User: The target is a glutaredoxin family protein from Weissella viridescens.

Target sequence: MEVTVYSKNNCGKCSFVKNNLKQFGVDFKEINVDEDDKERAKLNAKGISSMPYVEYEGGSFTGVDIIGLKAIKELANDL

Starting nanobody: QVQLQESGGGLEQPGGSLRLSCATSGVDVSNNVVGWYRQAPGKQRELVATFIRGDMIDYADFVEGRFTISRDNAKNTVYLQMNGLRPEDTAVYYCHAAIFSGGYPDIALYWGQGTQVTVSS

Here is the predicted structure of the unmutated complex.
Amino acid sequence: MEVTVYSKNNCGKCSFVKNNLKQFGVDFKEINVDEDDKERAKLNAKGISSMPYVEYEGGSFTGVDIIGLKAIKELANDL
Amino acid sequence: QVQLQESGGGLEQPGGSLRLSCATSGVDVSNNVVGWYRQAPGKQRELVATFIRGDMIDYADFVEGRFTISRDNAKNTVYLQMNGLRPEDTAVYYCHAAIFSGGYPDIALYWGQGTQVTVSS
């Protein structure tokens, strides 16, 4: 399962999401948009300006979306 | 025994205001994820606003500063002040709570029955 977390510097919400994914035993790729102007521009073109932004096989979400986090956990348990 | 009871929904005009309440029992609103989701007909349930932990709050982008989440710890109640209402805010609004187990392998989600908010077009 491929999970990508887009984050920014000094982001408590991003830390909360990442910590939960780690607790679930879910590997994820992190892209810090404060360190990657091309990735920030790609997200802005999609209308996404709030971090964290999380992508996975079942969908995507911004912020601390507990429905999304639980969906990722359930997909990981299937593997 | 987590119980969540919403109230305060109703019919409003565009630009109007409503205040939603979520009375809780069996969960400490000051230490857990407690907040609001909404679901319009034919759409998926989406986050509106939530307390995460302590004073940290997350708002969906579509809120655009119009809604404010708050809580009263003595009453174990969470509120959503909704100002500048628009027809697209029409939905059933659900209170939710997420409790993380001490072993961290699970998230328990709890939902209220929902309260209807209707903004005339």

Advisor: All structures and binding outcomes here are computed by a model, not measured in an experiment.

User: The first variant is Tyr104Gly + Ile107Met in the nanobody's CDR3, numbering sequentially along the chain. Tyr104 grazes target Gln23 and Phe24, while Ile107 rests on Phe24 and hydrogen-bonds through its backbone to target Lys70. What happens?

Advisor: Predicted binding is stronger, and this becomes the working design. Met107 keeps both contacts and adds packing against target Leu69 and Lys70, while Gly104 only brushes Gln23. Target Phe16 gains contact with binder Val33 and loses it with Arg53. Methionine's longer reach probably helps, though either swap could be responsible.

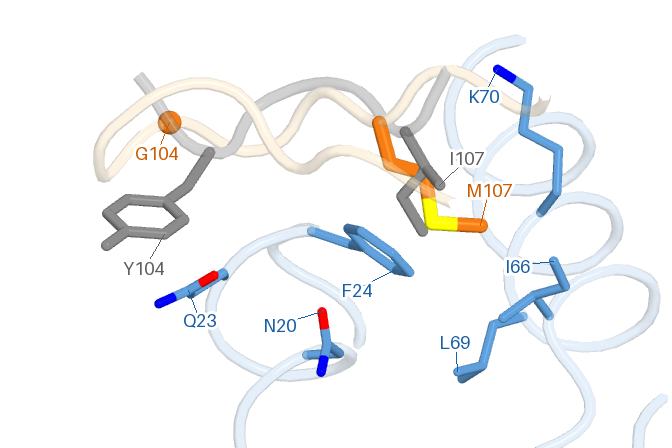
Tyr104Gly + Ile107Met near target Gln23, Phe24, Leu69 and Lys70, with old side chains gray, new ones orange and target residues blue. Throughout, dashed lines are the polar contacts of just the one model drawn; only those that persist from model to model count as bonds in the text.

User: What about Arg53Pro in CDR2, where the arginine now has no steady target contact?

Advisor: The predicted effect is positive, so the swap is carried forward. Pro53 lies against target Phe16. A compact nonpolar ring plausibly suits that aromatic surface, and it may also stiffen the loop.

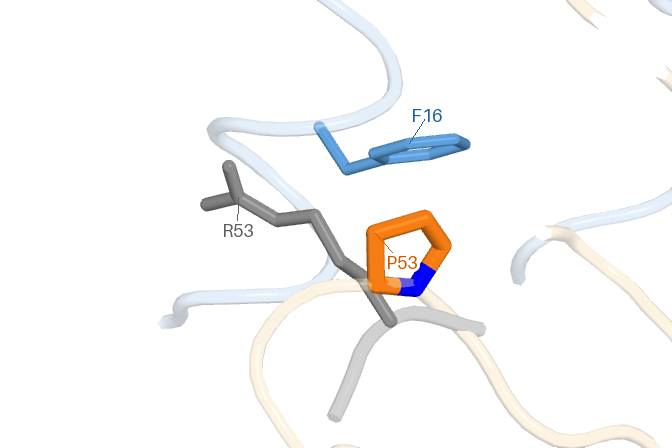
Arg53Pro beside target Phe16.

User: Next door, Ile52 touches target Lys13, Phe16 and Val64. How does Ile52Phe do?

Advisor: Computed binding goes down, and Ile52 stays. Phe52 keeps those partners and adds target Gly12, and binder Asp58 gains Val64, but binder Met56 loses its hold on Lys13. The bigger ring may crowd its neighbor.

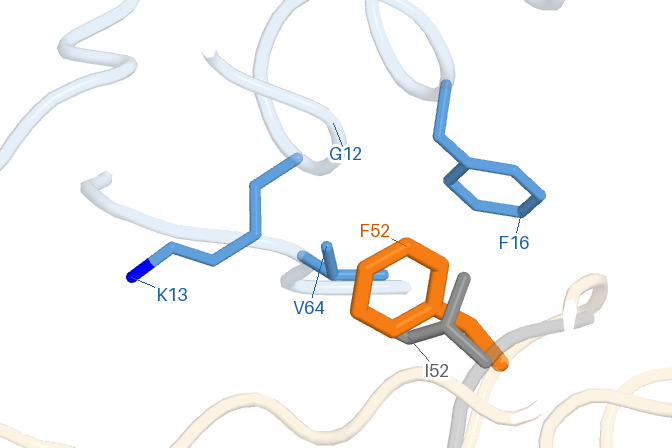
Ile52Phe with target Gly12, Lys13, Phe16 and Val64.

User: Consider Pro53Val + Met107Ile. Pro53 sits on target Phe16, and Met107 spans target Phe24, Leu69 and Lys70.

Advisor: Predicted binding is much weaker, so neither is kept. Val53 still meets Phe16, though binder Val33 no longer does. Ile107 retains Phe24 and the backbone bond to Lys70 but loses the packing with Leu69 and Lys70. That fits a need for length at 107, although losing the proline may also matter.

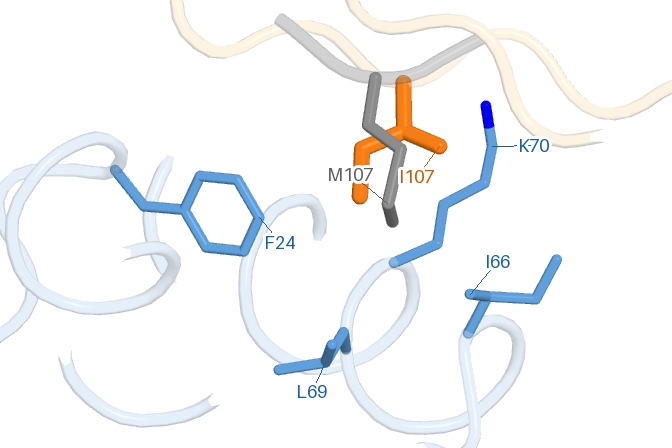
Met107Ile with target Phe24, Ile66, Leu69 and Lys70.

User: And Val33Tyr + Asp58Gln? Val33 in CDR1 touches target Phe16 and Ile66. Asp58 in CDR2 lies against target Lys13 and Gly63, with a salt bridge to Lys13 and a hydrogen bond to the Val64 backbone.

Advisor: The pair is predicted to destabilize the complex and is dropped. Tyr33 leaves Phe16, contacting Val64 and Ile66 and hydrogen-bonding to their backbones. Binder Ile57 gains a backbone bond to Lys13, and binder Phe100 reaches Ile66. But neutral Gln58 keeps only Gly63, and the lost salt bridge and hydrogen bond may outweigh those gains.

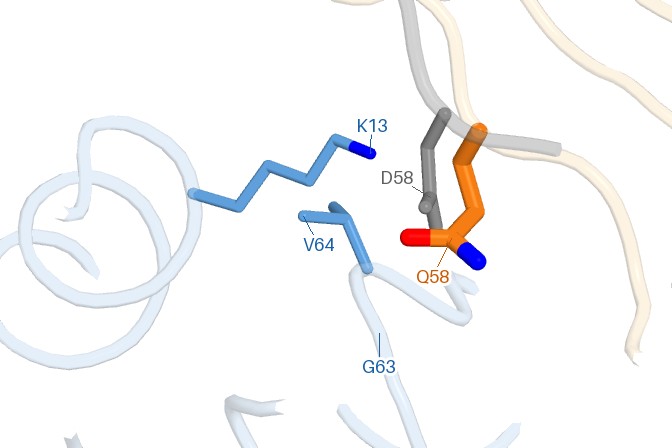
Asp58Gln with target Lys13, Gly63 and Val64.

User: Met56 in CDR2 covers target Gly12 and Lys13. What does Met56Phe do?

Advisor: Computed binding drops sharply, so methionine remains. Phe56 touches only Gly12. A flexible chain can probably follow the hydrocarbon stem of Lys13 in a way a rigid ring cannot.

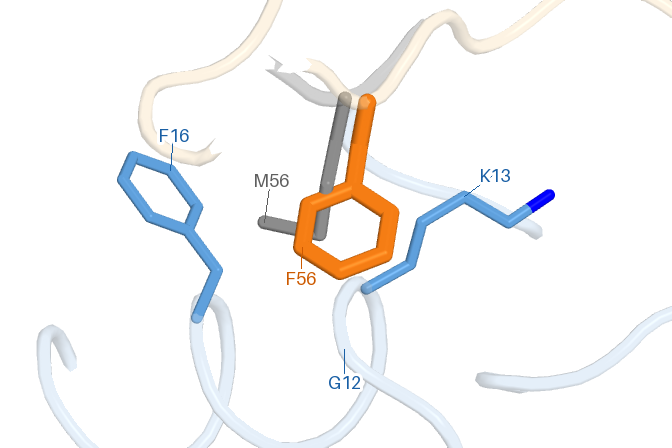
Met56Phe near target Gly12, Lys13 and Phe16.

User: In CDR3, Leu109 leans on target Ile66 and Lys70. How about Leu109Phe?

Advisor: The predicted effect is negative, and Leu109 stays. Phe109 has the same partners, but binder Met107 loses Leu69 and Lys70, including its backbone bond. The ring seems to displace that neighbor.

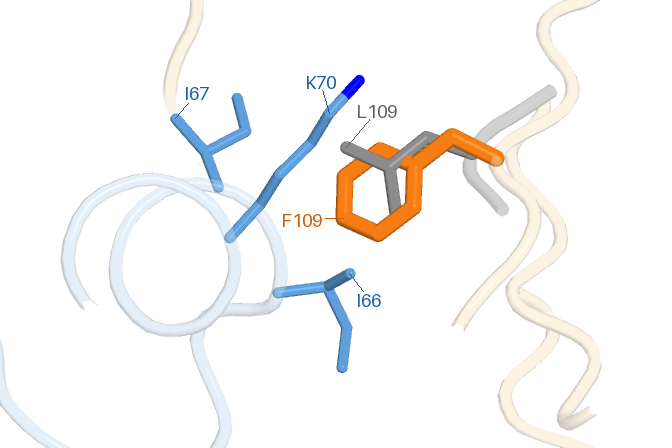
Leu109Phe with target Ile66, Ile67 and Lys70.

User: Take Ile52Pro + Ala108Asn. Ile52 contacts target Lys13, Phe16 and Val64, while Ala108 in CDR3 has no steady partner.

Advisor: This is predicted to destabilize the complex severely and is set aside. Pro52 loses Lys13, and Asn108 only skims target Lys70. Binder Tyr37 loses packing with target Ile66 and Phe100 leaves Phe16, despite new contacts from binder Tyr37, Thr50 and Met56. Such scattered changes suggest that proline distorts CDR2 here, though its effect is not isolated.

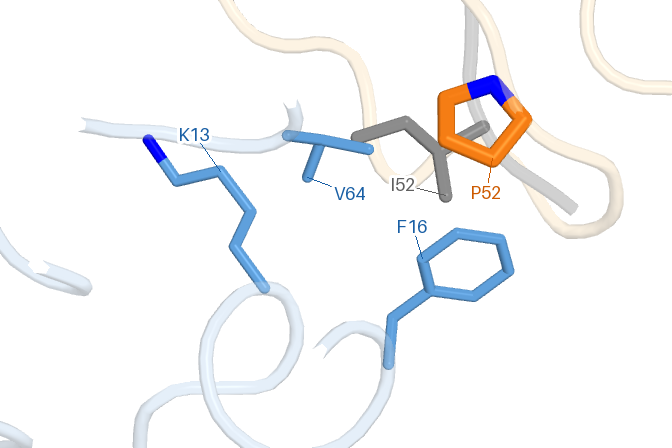
Ile52Pro with target Lys13, Phe16 and Val64.

User: What of Gly103Tyr + Leu109Met in CDR3? Gly103 makes no lasting target contact, and Leu109 meets target Ile66 and Lys70.

Advisor: Predicted binding is about the same, so the working design stands. Tyr103 finds no steady partner either, and Met109 keeps both of leucine's. One flexible nonpolar chain apparently substitutes for another.

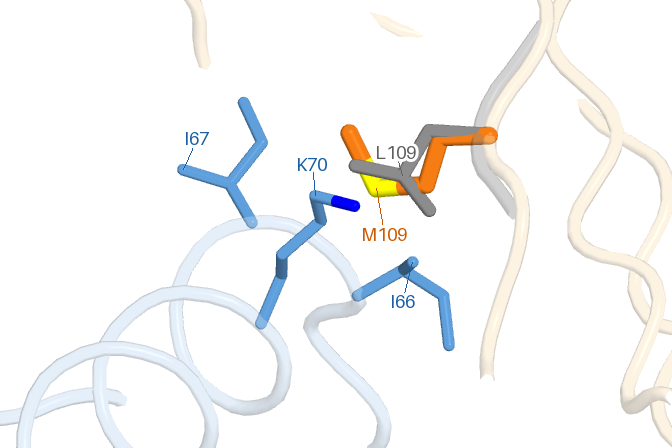
Leu109Met with target Ile66, Ile67 and Lys70.

User: Pro105 in CDR3 currently rests against target Phe24. What happens with Pro105Ser?

Advisor: Computed binding goes up, and Ser105 joins the working design. Its backbone hydrogen-bonds to target Lys73, a bond proline also made in the starting design, and binder Phe100 now reaches Phe24. Removing the rigid ring may let the loop settle and leave Phe24 to a larger partner.

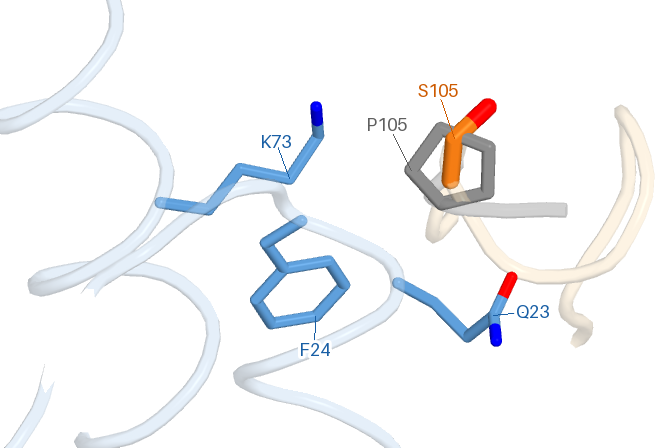
Pro105Ser near target Gln23, Phe24 and Lys73.

User: And Leu109Ile, at the position touching target Ile66 and Lys70?

Advisor: The predicted effect is neutral, and leucine is retained. Ile109 makes the same contacts. With methionine also tolerated and phenylalanine disfavored, the site seems to accept various medium-sized, nonaromatic hydrophobic side chains.

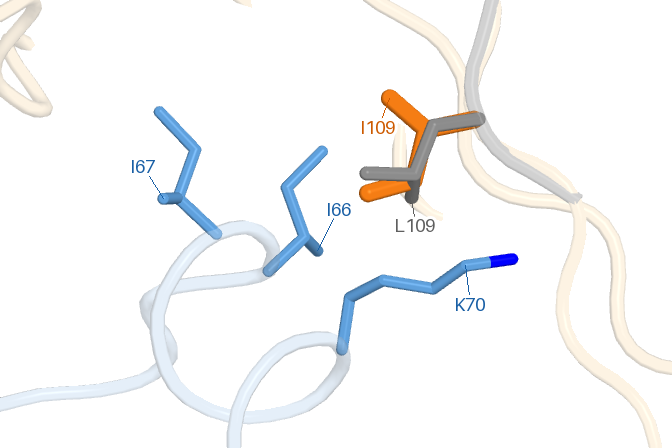
Leu109Ile with target Ile66, Ile67 and Lys70.

User: Ala98 in CDR3 sits against target Ile66. How does Ala98Arg fare?

Advisor: Predicted binding is far weaker, so alanine stays. Arg98 still touches Ile66, but binder Phe100 loses target Asn20 and Phe24, and binder Met107 loses its backbone bond to Lys70. A long, charged side chain in this nonpolar spot probably pushes CDR3 out of place.

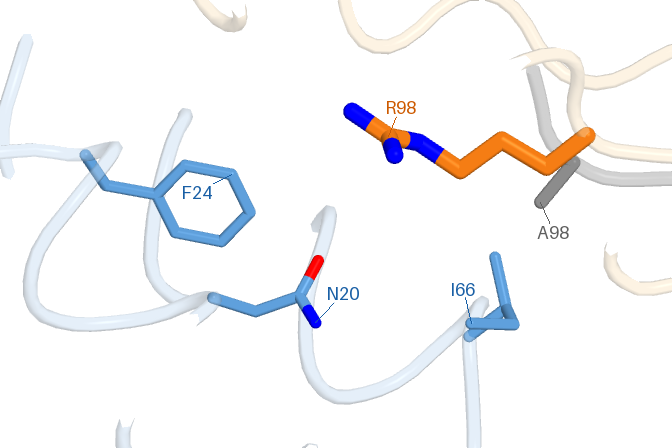
Ala98Arg near target Asn20, Phe24 and Ile66.

User: What about Ile52Met + Gly104Leu? Ile52 touches target Lys13, Phe16 and Val64, and Gly104 just brushes target Gln23 and Phe24.

Advisor: The predicted effect is strongly negative, and both are discarded. Met52 loses Phe16. Leu104 settles against target Asn20 and Gln23, while binder Phe100 loses Phe24. Each loop thus gives up an aromatic partner, and either loss could contribute.

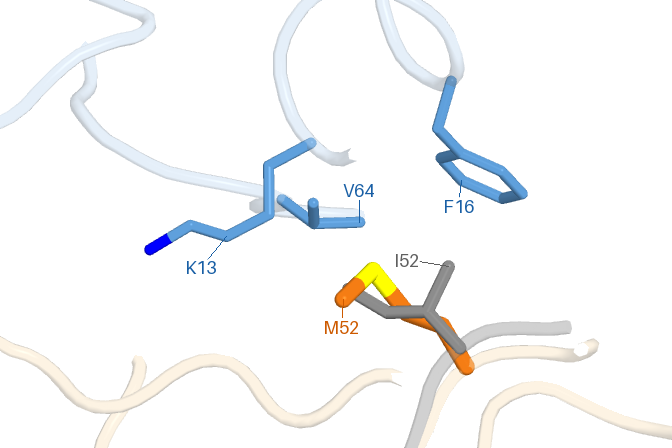
Ile52Met with target Lys13, Phe16 and Val64.

User: Phe100 in CDR3 lies against target Phe16, Asn20 and Phe24. What does Phe100Tyr do?

Advisor: It is predicted to stabilize the complex and enters the working design. Tyr100 keeps those partners and adds a hydrogen bond to Asn20, although binder Val33 slips off target Ile66. Tyrosine likely suits this mixed patch, offering a ring to the phenylalanines and a hydroxyl to the polar amide.

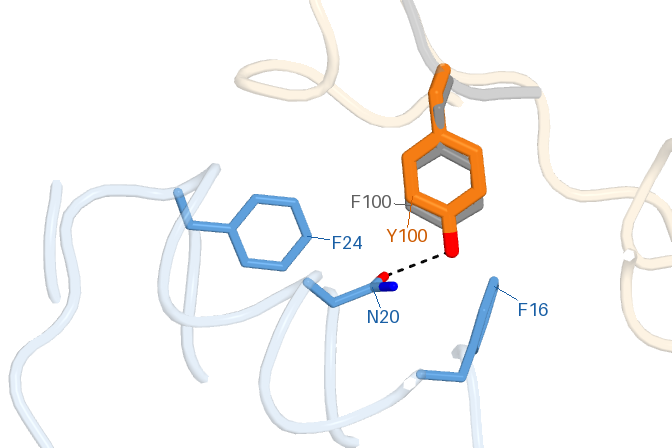
Phe100Tyr with target Phe16, Asn20 and Phe24.

User: Ala108 now grazes target Lys70. How about Ala108Gly?

Advisor: Computed binding is essentially unchanged, and alanine remains. Gly108 grazes Lys70 too, and binder Asp106 forms a salt bridge with that lysine. The new bridge brings no evident gain, and the contacts do not say why.

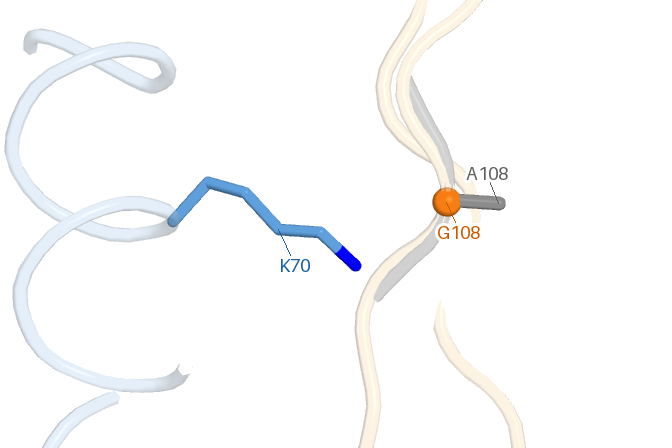
Ala108Gly beside target Lys70.

User: Consider Ser105Thr + Met107Gln. Ser105 bonds through its backbone to target Lys73. Met107 touches target Phe24, Leu69 and Lys70, with a backbone bond to Lys70.

Advisor: Computed binding falls steeply, so neither is adopted. Thr105 keeps the Lys73 bond. Gln107 keeps Phe24 and Lys70 and even adds a hydrogen bond to the Lys70 backbone, but loses Leu69. A polar amide probably suits this greasy patch poorly, though threonine's branching may share the blame.

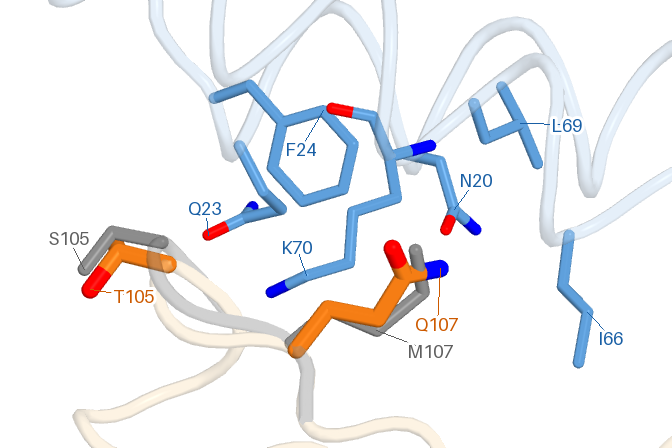
Ser105Thr + Met107Gln near target Phe24, Leu69 and Lys70.

User: Asp55 in CDR2 has no steady contact with the target. What happens with Asp55Gly?

Advisor: Predicted binding holds about level, and Asp55 stays. Gly55 finds no partner either, so the position probably contributes little to the interface.

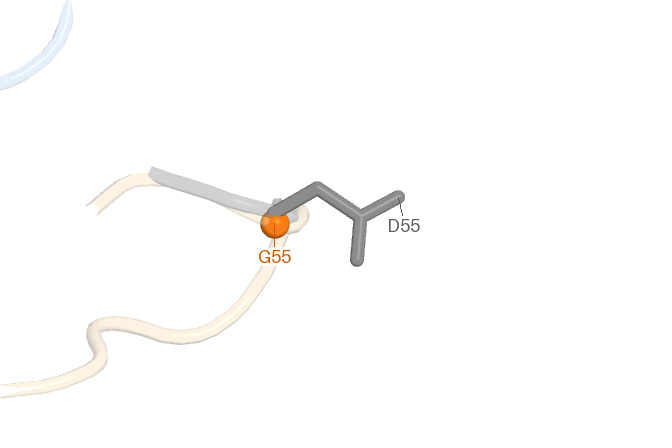
Asp55Gly, with no target residue close enough to be drawn.

User: And Gly104Ser, where the glycine lightly touches target Gln23 and Phe24?

Advisor: Predicted binding is weaker, so glycine is kept. Ser104 presses against Gln23, and binder Val33 regains target Ile66. These contacts do not explain the decline. The loop may prefer a shape that glycine adopts most easily, which would also fit the tyrosine and leucine variants.

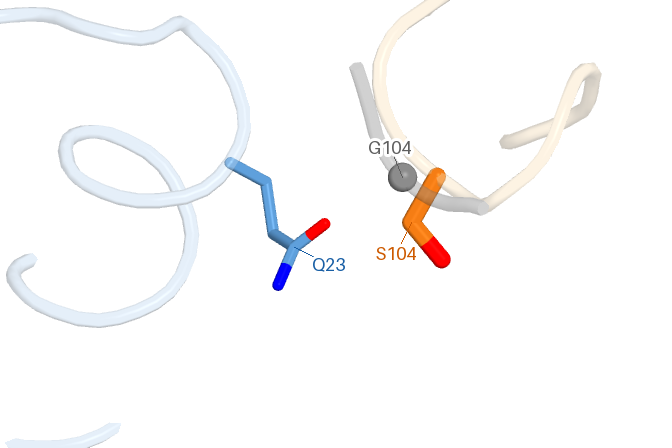
Gly104Ser beside target Gln23.

User: Which design comes out best overall?

Advisor: The working design, carrying Arg53Pro + Phe100Tyr + Tyr104Gly + Pro105Ser + Ile107Met. Its predicted binding is much stronger than the starting nanobody's, and its interface is modelled with confidence.

Final sequence: QVQLQESGGGLEQPGGSLRLSCATSGVDVSNNVVGWYRQAPGKQRELVATFIPGDMIDYADFVEGRFTISRDNAKNTVYLQMNGLRPEDTAVYYCHAAIYSGGGSDMALYWGQGTQVTVSS

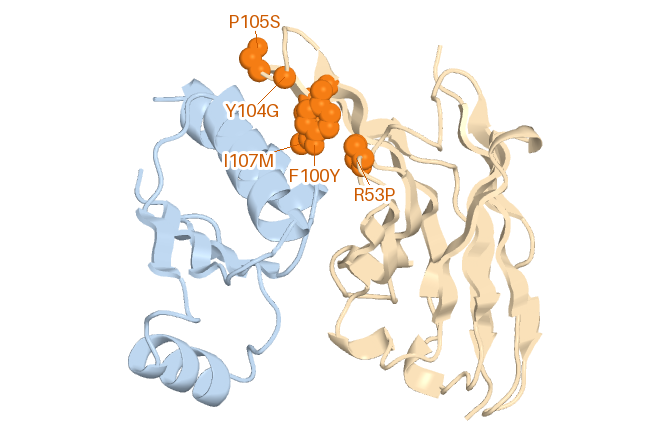
The whole final complex, with the target pale blue, the binder pale orange and side chains that differ from the start as orange spheres.

User: What does this target want from a binder?

Advisor: The predictions favor closely fitted nonpolar side chains supported by a few polar bonds. Around target Lys13, Phe16 and Val64, that means isoleucine at binder position 52, proline at 53, flexible methionine at 56 and, probably, a negative charge at 58 to pair with Lys13.

In CDR3, they favor tyrosine at 100 for target Phe16, Asn20 and Phe24, and a long hydrophobic chain such as methionine at 107 for Phe24, Leu69 and Lys70. Target Ile66 is best met by a small residue at 98 and a medium aliphatic one at 109. Glycine at 104 and serine at 105 appear to help the loop fit. Framework Tyr37, Arg45 and Trp111 also contact the target's Asp65 to Ile67 stretch, though no variant tests them.

The predictions argue against phenylalanine at 52, 56 or 109, arginine at 98 and serine at 104. Less certainly, since these come from paired swaps, they disfavor proline or methionine at 52 and isoleucine or glutamine at 107. Above all, they caution against a swap that gains a contact while costing a neighbor its own.